Q: The target is an HTH iclR-type domain-containing protein from Bacillota: MKLTPAKLRYLLTIAALEKTGDGIRCIDIAVQLGVSRASACRMLSAFAGEGILSQEPDRTVRLTEAGRRMAQGYEDRFGQLYPFFHETLELSPYDARECAMALCASLSQGSMTALCESLDMKAGLPGC

The starting nanobody, numbered sequentially like the target, is: EVQLVESGGGLVQAGGSLRLSCVASGINLELGEMAWYRQPPGNERDWVATISPDKTLYADSVKGRFTVSRDNAKNTLYLQMNSLEPEDTATYYCWDVRLYIWGQGTLVTVSS

Co-folded model of the target and the binder:
């Protein structure tokens, strides 16, 4: 399933917060993304409805196995694209992140593979 | 709650040194890619330095004068600024690749 850039930001933020070990609440997401609590809660509910999150008894959420695999896949792609933008194209870290996120969200699996293979040929980066 | 709080700014004479700190809470700096930015008065934010788990990078204008480092035990990012010049005058911000917000920054003024 193709994510919008906004959904991708939420997914990767959830994955990052899960690594801290604490339960994840709407307010935690809202603060980190700079969005309203209501918007964060709506997105978390949508992710739960899609099987990406499960709701815990204490009003926190966690990634399901499917959600964790999805997040890991996007994290891996971001990790291969971001250095190209920051190091090879010499964009600032902020701009490099935004470019890498836009590509991760917008490109199909096949297009991502083709792009990463082309980057390896020109920039010497490992395969995607 | 995730926060990055910058401190250590102040007034310093040209040629002097300052060390800036950025204390993080709610996010683990050891796993992140972090950066310092600065915003000169009336201008846009400019990138200064990046630290990741395996490397550091610097803007050409600060190479050899500035050093970025972190203390994982204190969850703190540092910027050591030596040989300061008047053009280094700016509000300095720390930043993490996982965040979509900016802190309030810390003002550094370098006088002639």

A: All structures and binding effects described here are predictions, and none comes from a measurement.

Q: Does the nanobody bind better with N28->S and L57->R?

A: No, it is predicted to bind worse. Binder N28 in CDR1 has no steady contact, while L57 in CDR2 rests against target H86. The mutant has no reliable pose, so the effects of the two swaps cannot be separated.

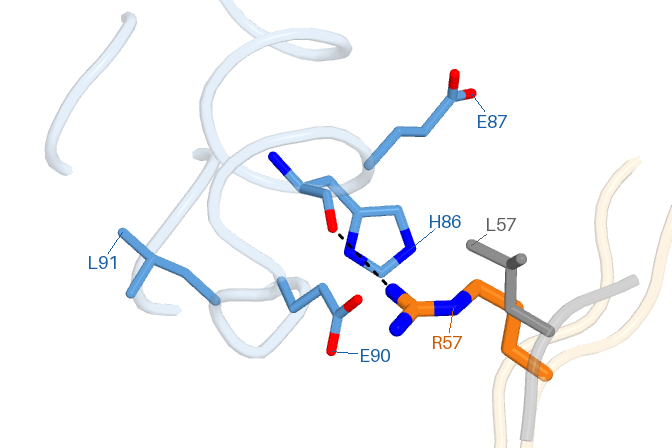
Binder L57->R near target H86, E87 and E90, with the old side chain gray, the new one orange and target residues blue. Each close-up shows one of several predicted models, with close polar atoms joined by dashes; the text goes by what most predictions agree on, which may be fewer bonds.

Q: Are A35->H and Y100->L likely to hurt the interaction?

A: Yes, they likely hurt it badly. Binder A35 sits against target P93, and Y100 in CDR3 lies against target R9, L33 and R97. No dependable pose emerges. Histidine may be too bulky where alanine fits, though that is only an inference.

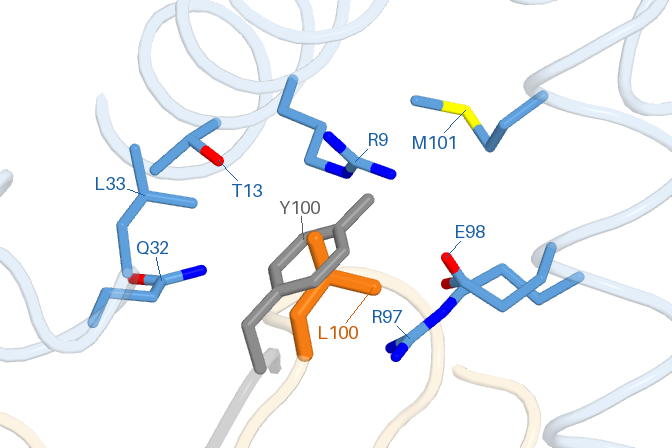
Binder Y100->L laid onto the parent pose, near target R9, L33 and R97.

Q: Does the mutant with T50->A and R98->I bind more tightly or more loosely than the parent sequence?

A: Far more loosely, by prediction. Binder T50 in CDR2 hydrogen-bonds to target H86, and the backbone of R98 in CDR3 bonds to target Q32. Alanine lacks threonine's hydroxyl and offers little surface in exchange, which may matter, but the new contacts are uncertain.

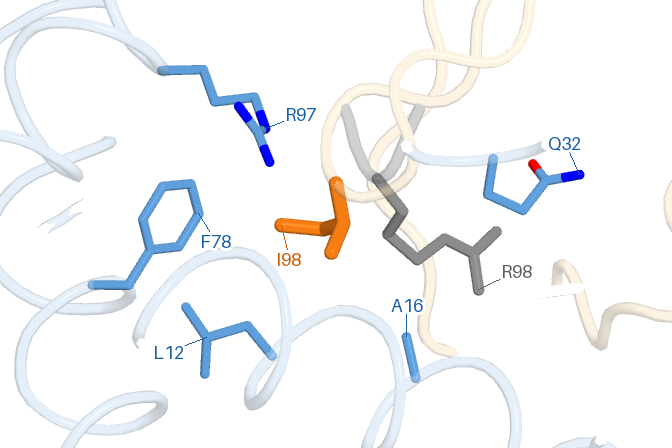
Binder R98->I near target L12, Q32, F78 and R97.

Q: Quick check on I27->Q, W95->L, V97->K and R98->T: gain, loss or wash?

A: A large predicted loss, with no trustworthy pose. Binder I27 has no steady partner, but W95 covers target P93, Y94 and R97, and V97 nestles against target F78, Y82 and R97. Shrinking the tryptophan and putting a positive lysine beside a target arginine could both disrupt this CDR3 packing.

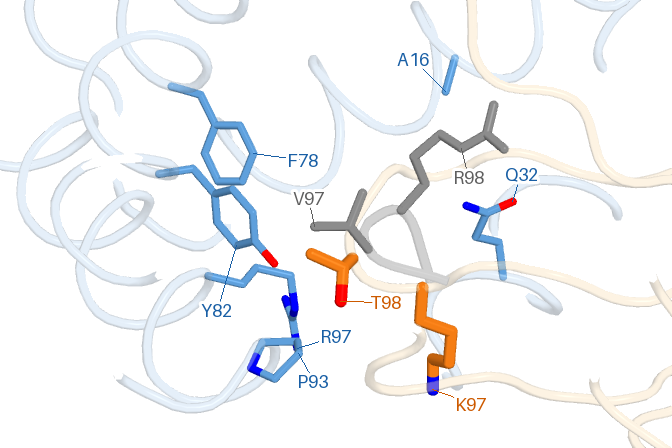
Binder V97->K and R98->T near target F78, Y82 and R97.

Q: Is binding better with E33->L and K55->R?

A: No, it is predicted to be far worse. Binder E33 hydrogen-bonds to target Y82, and K55 forms a salt bridge with target E87. Leucine's side chain cannot make that hydrogen bond, while arginine keeps the charge but changes its geometry. Without a reliable pose, either could be responsible.

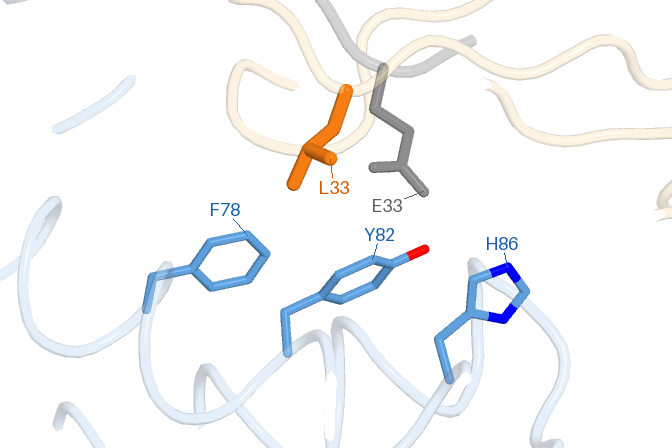
Binder E33->L near target F78, Y82 and H86.

Q: Would I27->N with Y100->G weaken the interaction?

A: No, predicted binding stays about the same, so the parent sequence is kept. Binder Y100 loses its packing and its backbone bond to target Q32, leaving a glycine that only grazes target R97. Meanwhile, binder N27 meets target T20 and hydrogen-bonds to target D22, and the backbone of binder V2 picks up target Q32. These gains may offset the missing ring.

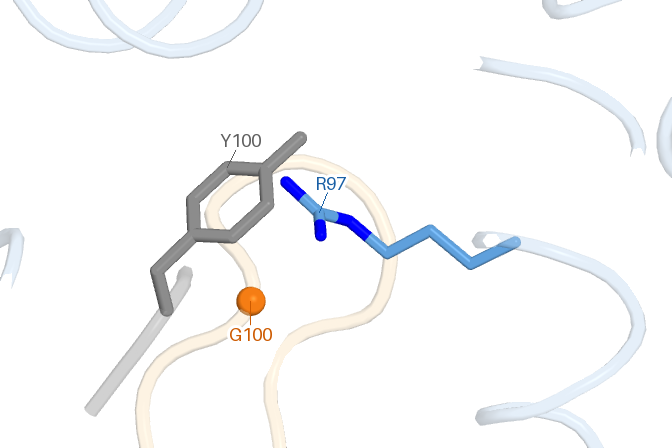
Binder Y100->G beside target R97, with the old binder laid onto the new pose.

Q: Do T50->V and Y100->F make binding tighter or looser?

A: Much looser, as modelled. Each swap removes a hydroxyl, and the mutant cannot be placed reliably. Valine cannot keep binder T50's hydrogen bond to target H86. Since the previous mutant tolerates glycine at position 100, suspicion falls more on position 50, though neither swap is isolated.

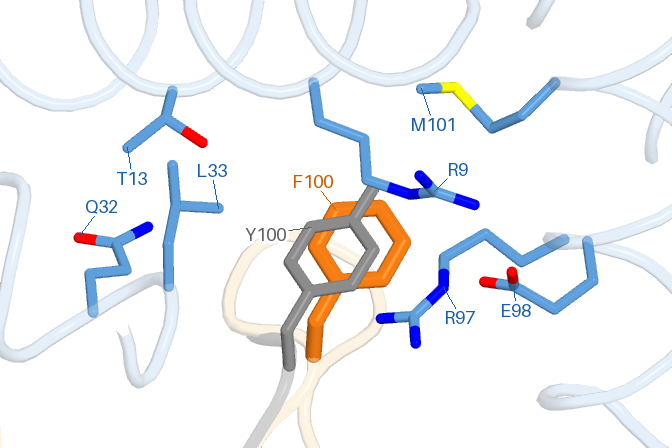
Binder Y100->F laid onto the parent pose, near target R9, L33 and R97.

Q: G32->R, T50->W, L57->R and Y100->S together: gain, loss or wash?

A: A predicted gain, and all four enter the parent sequence. Where binder T50 bonds only to target H86, W50 spreads across target Y82, H86 and P93 and hydrogen-bonds to that tyrosine. Binder R57 keeps leucine's contact with target H86 and adds hydrogen bonds to its side chain and backbone. Binder S100 touches just target R97, and R32, like the glycine before it, has no steady contact.

The pose also shifts, bringing binder R98 to target E75 and F78, while binder E33 loses its bond to target Y82. Fuller coverage around target H86 plausibly helps, but no single swap can take the credit.

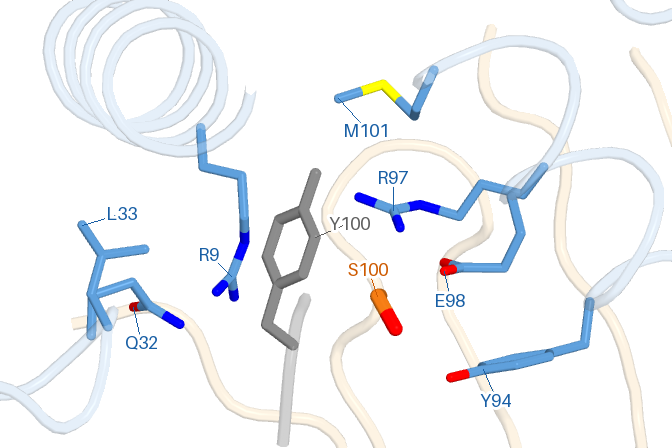
Binder Y100->S near target R9, Q32, L33 and R97.

Q: Does this new parent bind better with E33->D and R57->F?

A: No, the prediction is far worse, with no dependable pose. Binder E33 now only brushes target Y82, whereas R57 hydrogen-bonds to target H86. Phenylalanine's side chain cannot supply those bonds, which is a plausible cause, although the shorter aspartate may contribute.

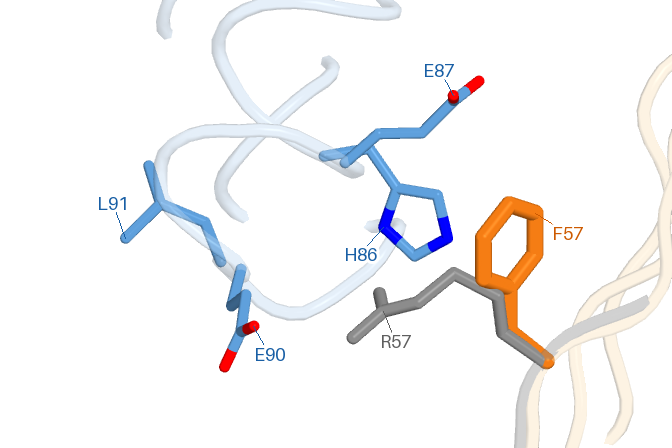
Binder R57->F laid onto the parent pose, near target H86, E87 and E90.

Q: Are R57->Y and L99->G likely to do harm?

A: Yes, severe harm is predicted. Tyrosine may not reproduce binder R57's bonds to target H86. Glycine removes the side chain that binder L99 rests on target A16 and could make CDR3 floppier. The mutant's placement is too uncertain to confirm either idea.

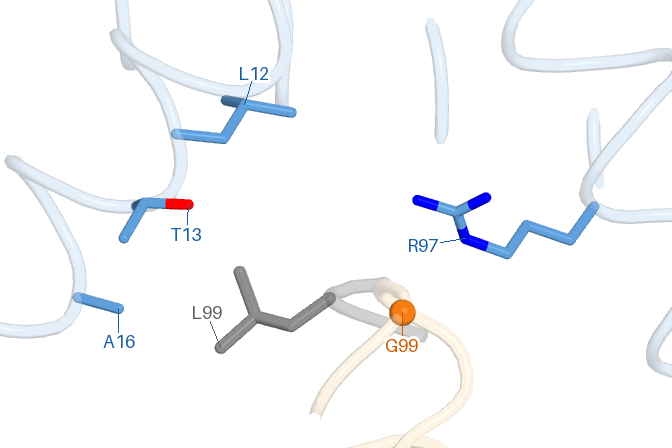
Binder L99->G laid onto the parent pose, near target L12, T13 and A16.

Q: With G26->D, V97->A, R98->Q and L99->M, is binding tighter or looser?

A: It is expected to be far looser. Binder G26 hardly reaches target T20, and L99 touches target A16. Alanine trims binder V97's contact surface for target F78 and Y82, while glutamine cannot keep binder R98's salt bridge to target E75. Poorer CDR3 packing is a reasonable guess, but no reliable pose supports it.

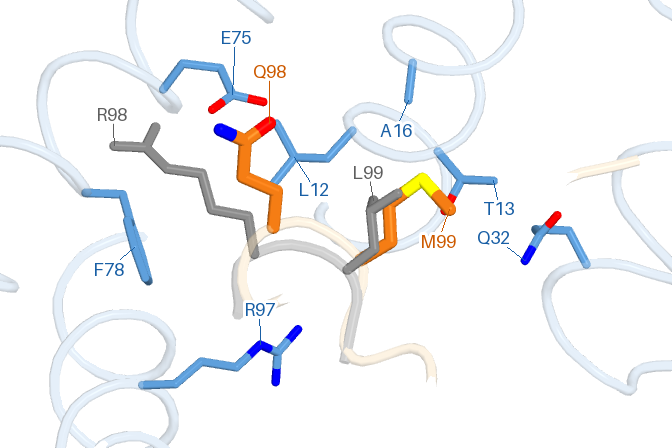
Binder R98->Q and L99->M laid onto the parent pose, near target A16, E75 and F78.

Q: What about N28->T, W50->T, R57->K and S100->Y: gain, loss or wash?

A: A large computed loss, with the new contacts unresolved. Binder positions 50 and 100 revert to their starting residues, 57 stays positive, and 28 has no steady contact to lose. Giving up tryptophan's coverage of target Y82, H86 and P93 may be costly, and tyrosine may fit the shifted pose poorly.

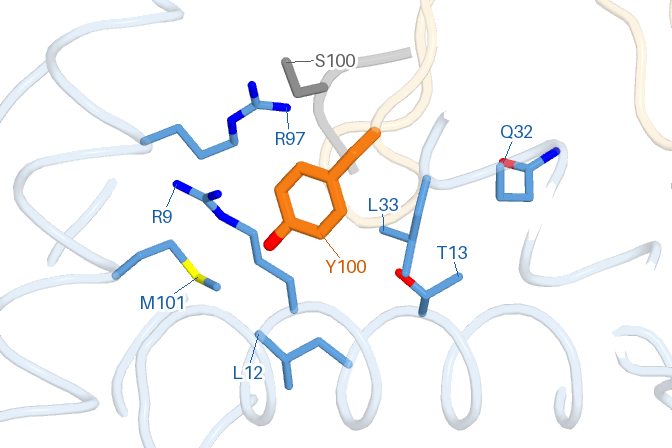
Binder S100->Y near target R9, Q32, L33 and R97.

Q: Does binding improve with E33->R, W50->F, R57->I and S100->G?

A: No, it is modelled as far worse. At binder positions 50 and 57, phenylalanine and isoleucine cannot make the side-chain hydrogen bonds to target Y82 and H86. That may be the problem, but the charge also reverses at 33, binder S100 loses its side chain beside target R97, and no clear pose emerges.

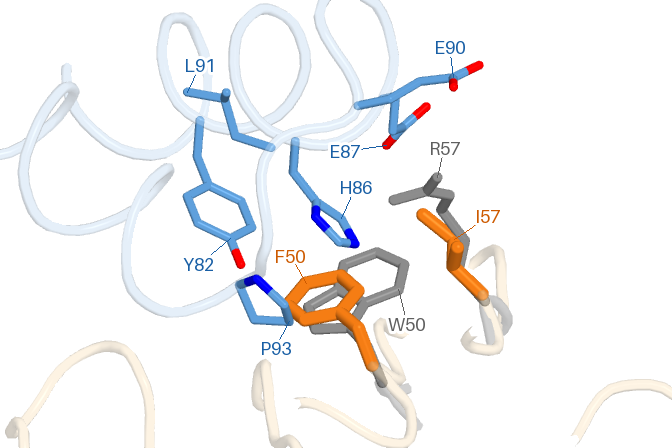
Binder W50->F and R57->I laid onto the parent pose, near target Y82, H86 and P93.

Q: Is the interaction likely to suffer from G26->I and N28->S?

A: No, they are predicted to help, and both join the parent sequence. Binder I26 settles against target T20, which glycine only skims, and binder E33 regains contact with target Y82. Position 28 has no steady contact before or after. Added nonpolar surface in CDR1 may explain the gain, though the serine could act indirectly.

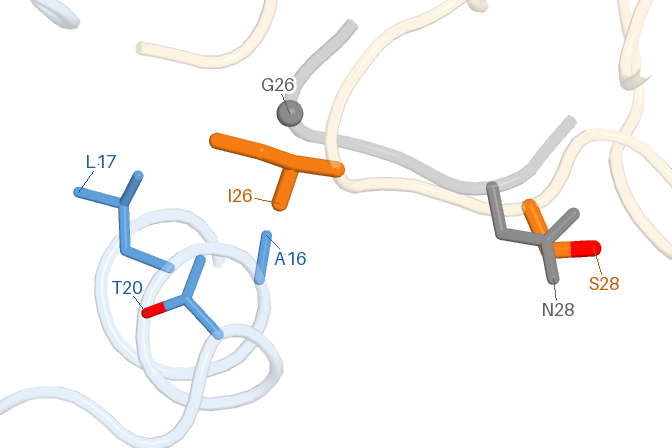
Binder G26->I and N28->S near target A16, L17 and T20.

Q: Does the mutant with K55->I, W95->Q, V97->I and R98->I hold the target more tightly or more loosely?

A: Far more loosely, the prediction says. Binder K55 and R98 give up the charges that pair with target E87 and E75, and W95 gives up the ring lying on target P93, Y94 and R97. Isoleucine may also crowd binder V97's niche. With no credible pose, the blame cannot be divided.

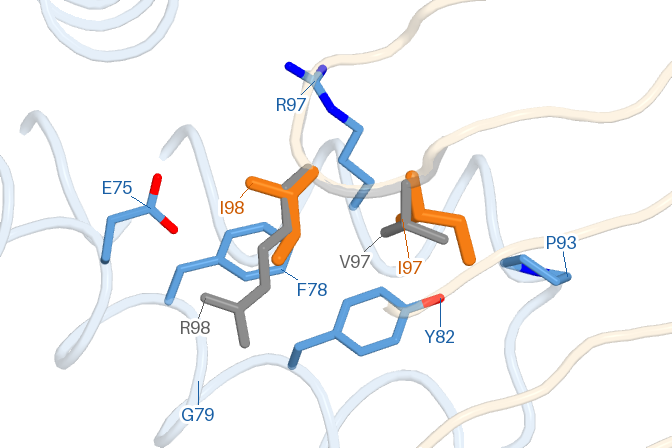
Binder R98->I and V97->I laid onto the parent pose, near target E75, F78 and Y82.

Q: And R57->K with R98->L: gain, loss or wash?

A: A predicted gain, and both are kept. Binder K57 still lies against target H86 and bonds to its backbone, though no longer to its side chain. Binder L98 trades arginine's salt bridge and hydrogen bond with target E75 for packing against target L12, E75 and F78, keeping its backbone bond to target R97. Leucine may suit this partly nonpolar patch, but the swaps come together. Elsewhere, binder I26 reaches target L17, while binder W47 leaves target H86.

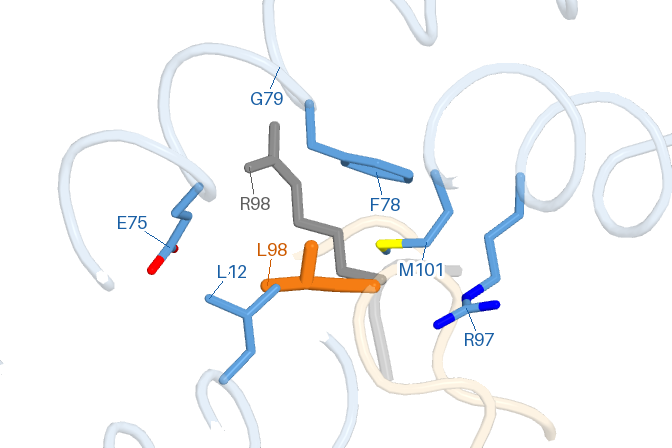
Binder R98->L near target L12, E75, F78 and R97.

Q: Which design is best overall?

A: That last mutant, which is predicted to bind far better than the start and has a confidently modelled interface. It carries G26->I, N28->S, G32->R, T50->W, L57->K, R98->L and Y100->S: EVQLVESGGGLVQAGGSLRLSCVASIISLELREMAWYRQPPGNERDWVAWISPDKTKYADSVKGRFTVSRDNAKNTLYLQMNSLEPEDTATYYCWDVLLSIWGQGTLVTVSS

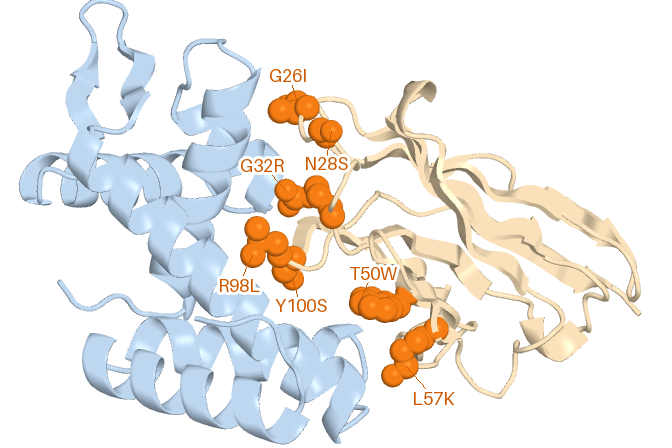
The final complex, with the target pale blue, the binder pale orange and side chains that differ from the start as orange spheres.

Q: What does this target want from a binder?

A: The predictions favor aromatic and nonpolar coverage of target F78, Y82, P93, Y94 and R97, supplied by binder W50, W95 and V97 with framework Y37, W47 and W102. They also favor leucine at binder 98 and 99 near target L12, and isoleucine at 26 near target L17. For polar contacts, they favor lysine at binder 55 opposite target E87, and a long, positive hydrogen-bond donor at 57 for target H86, at least alongside W50. Binder position 100 can be small.

They disfavor mutants that shrink binder W95, replace V97, enlarge A35, remove side-chain hydrogen bonding at 50 or put an aromatic ring at 57. Nonpolar character alone is no guarantee at 98, since both mutants with isoleucine there fare badly. Every mutant combines swaps, so these preferences remain inferences.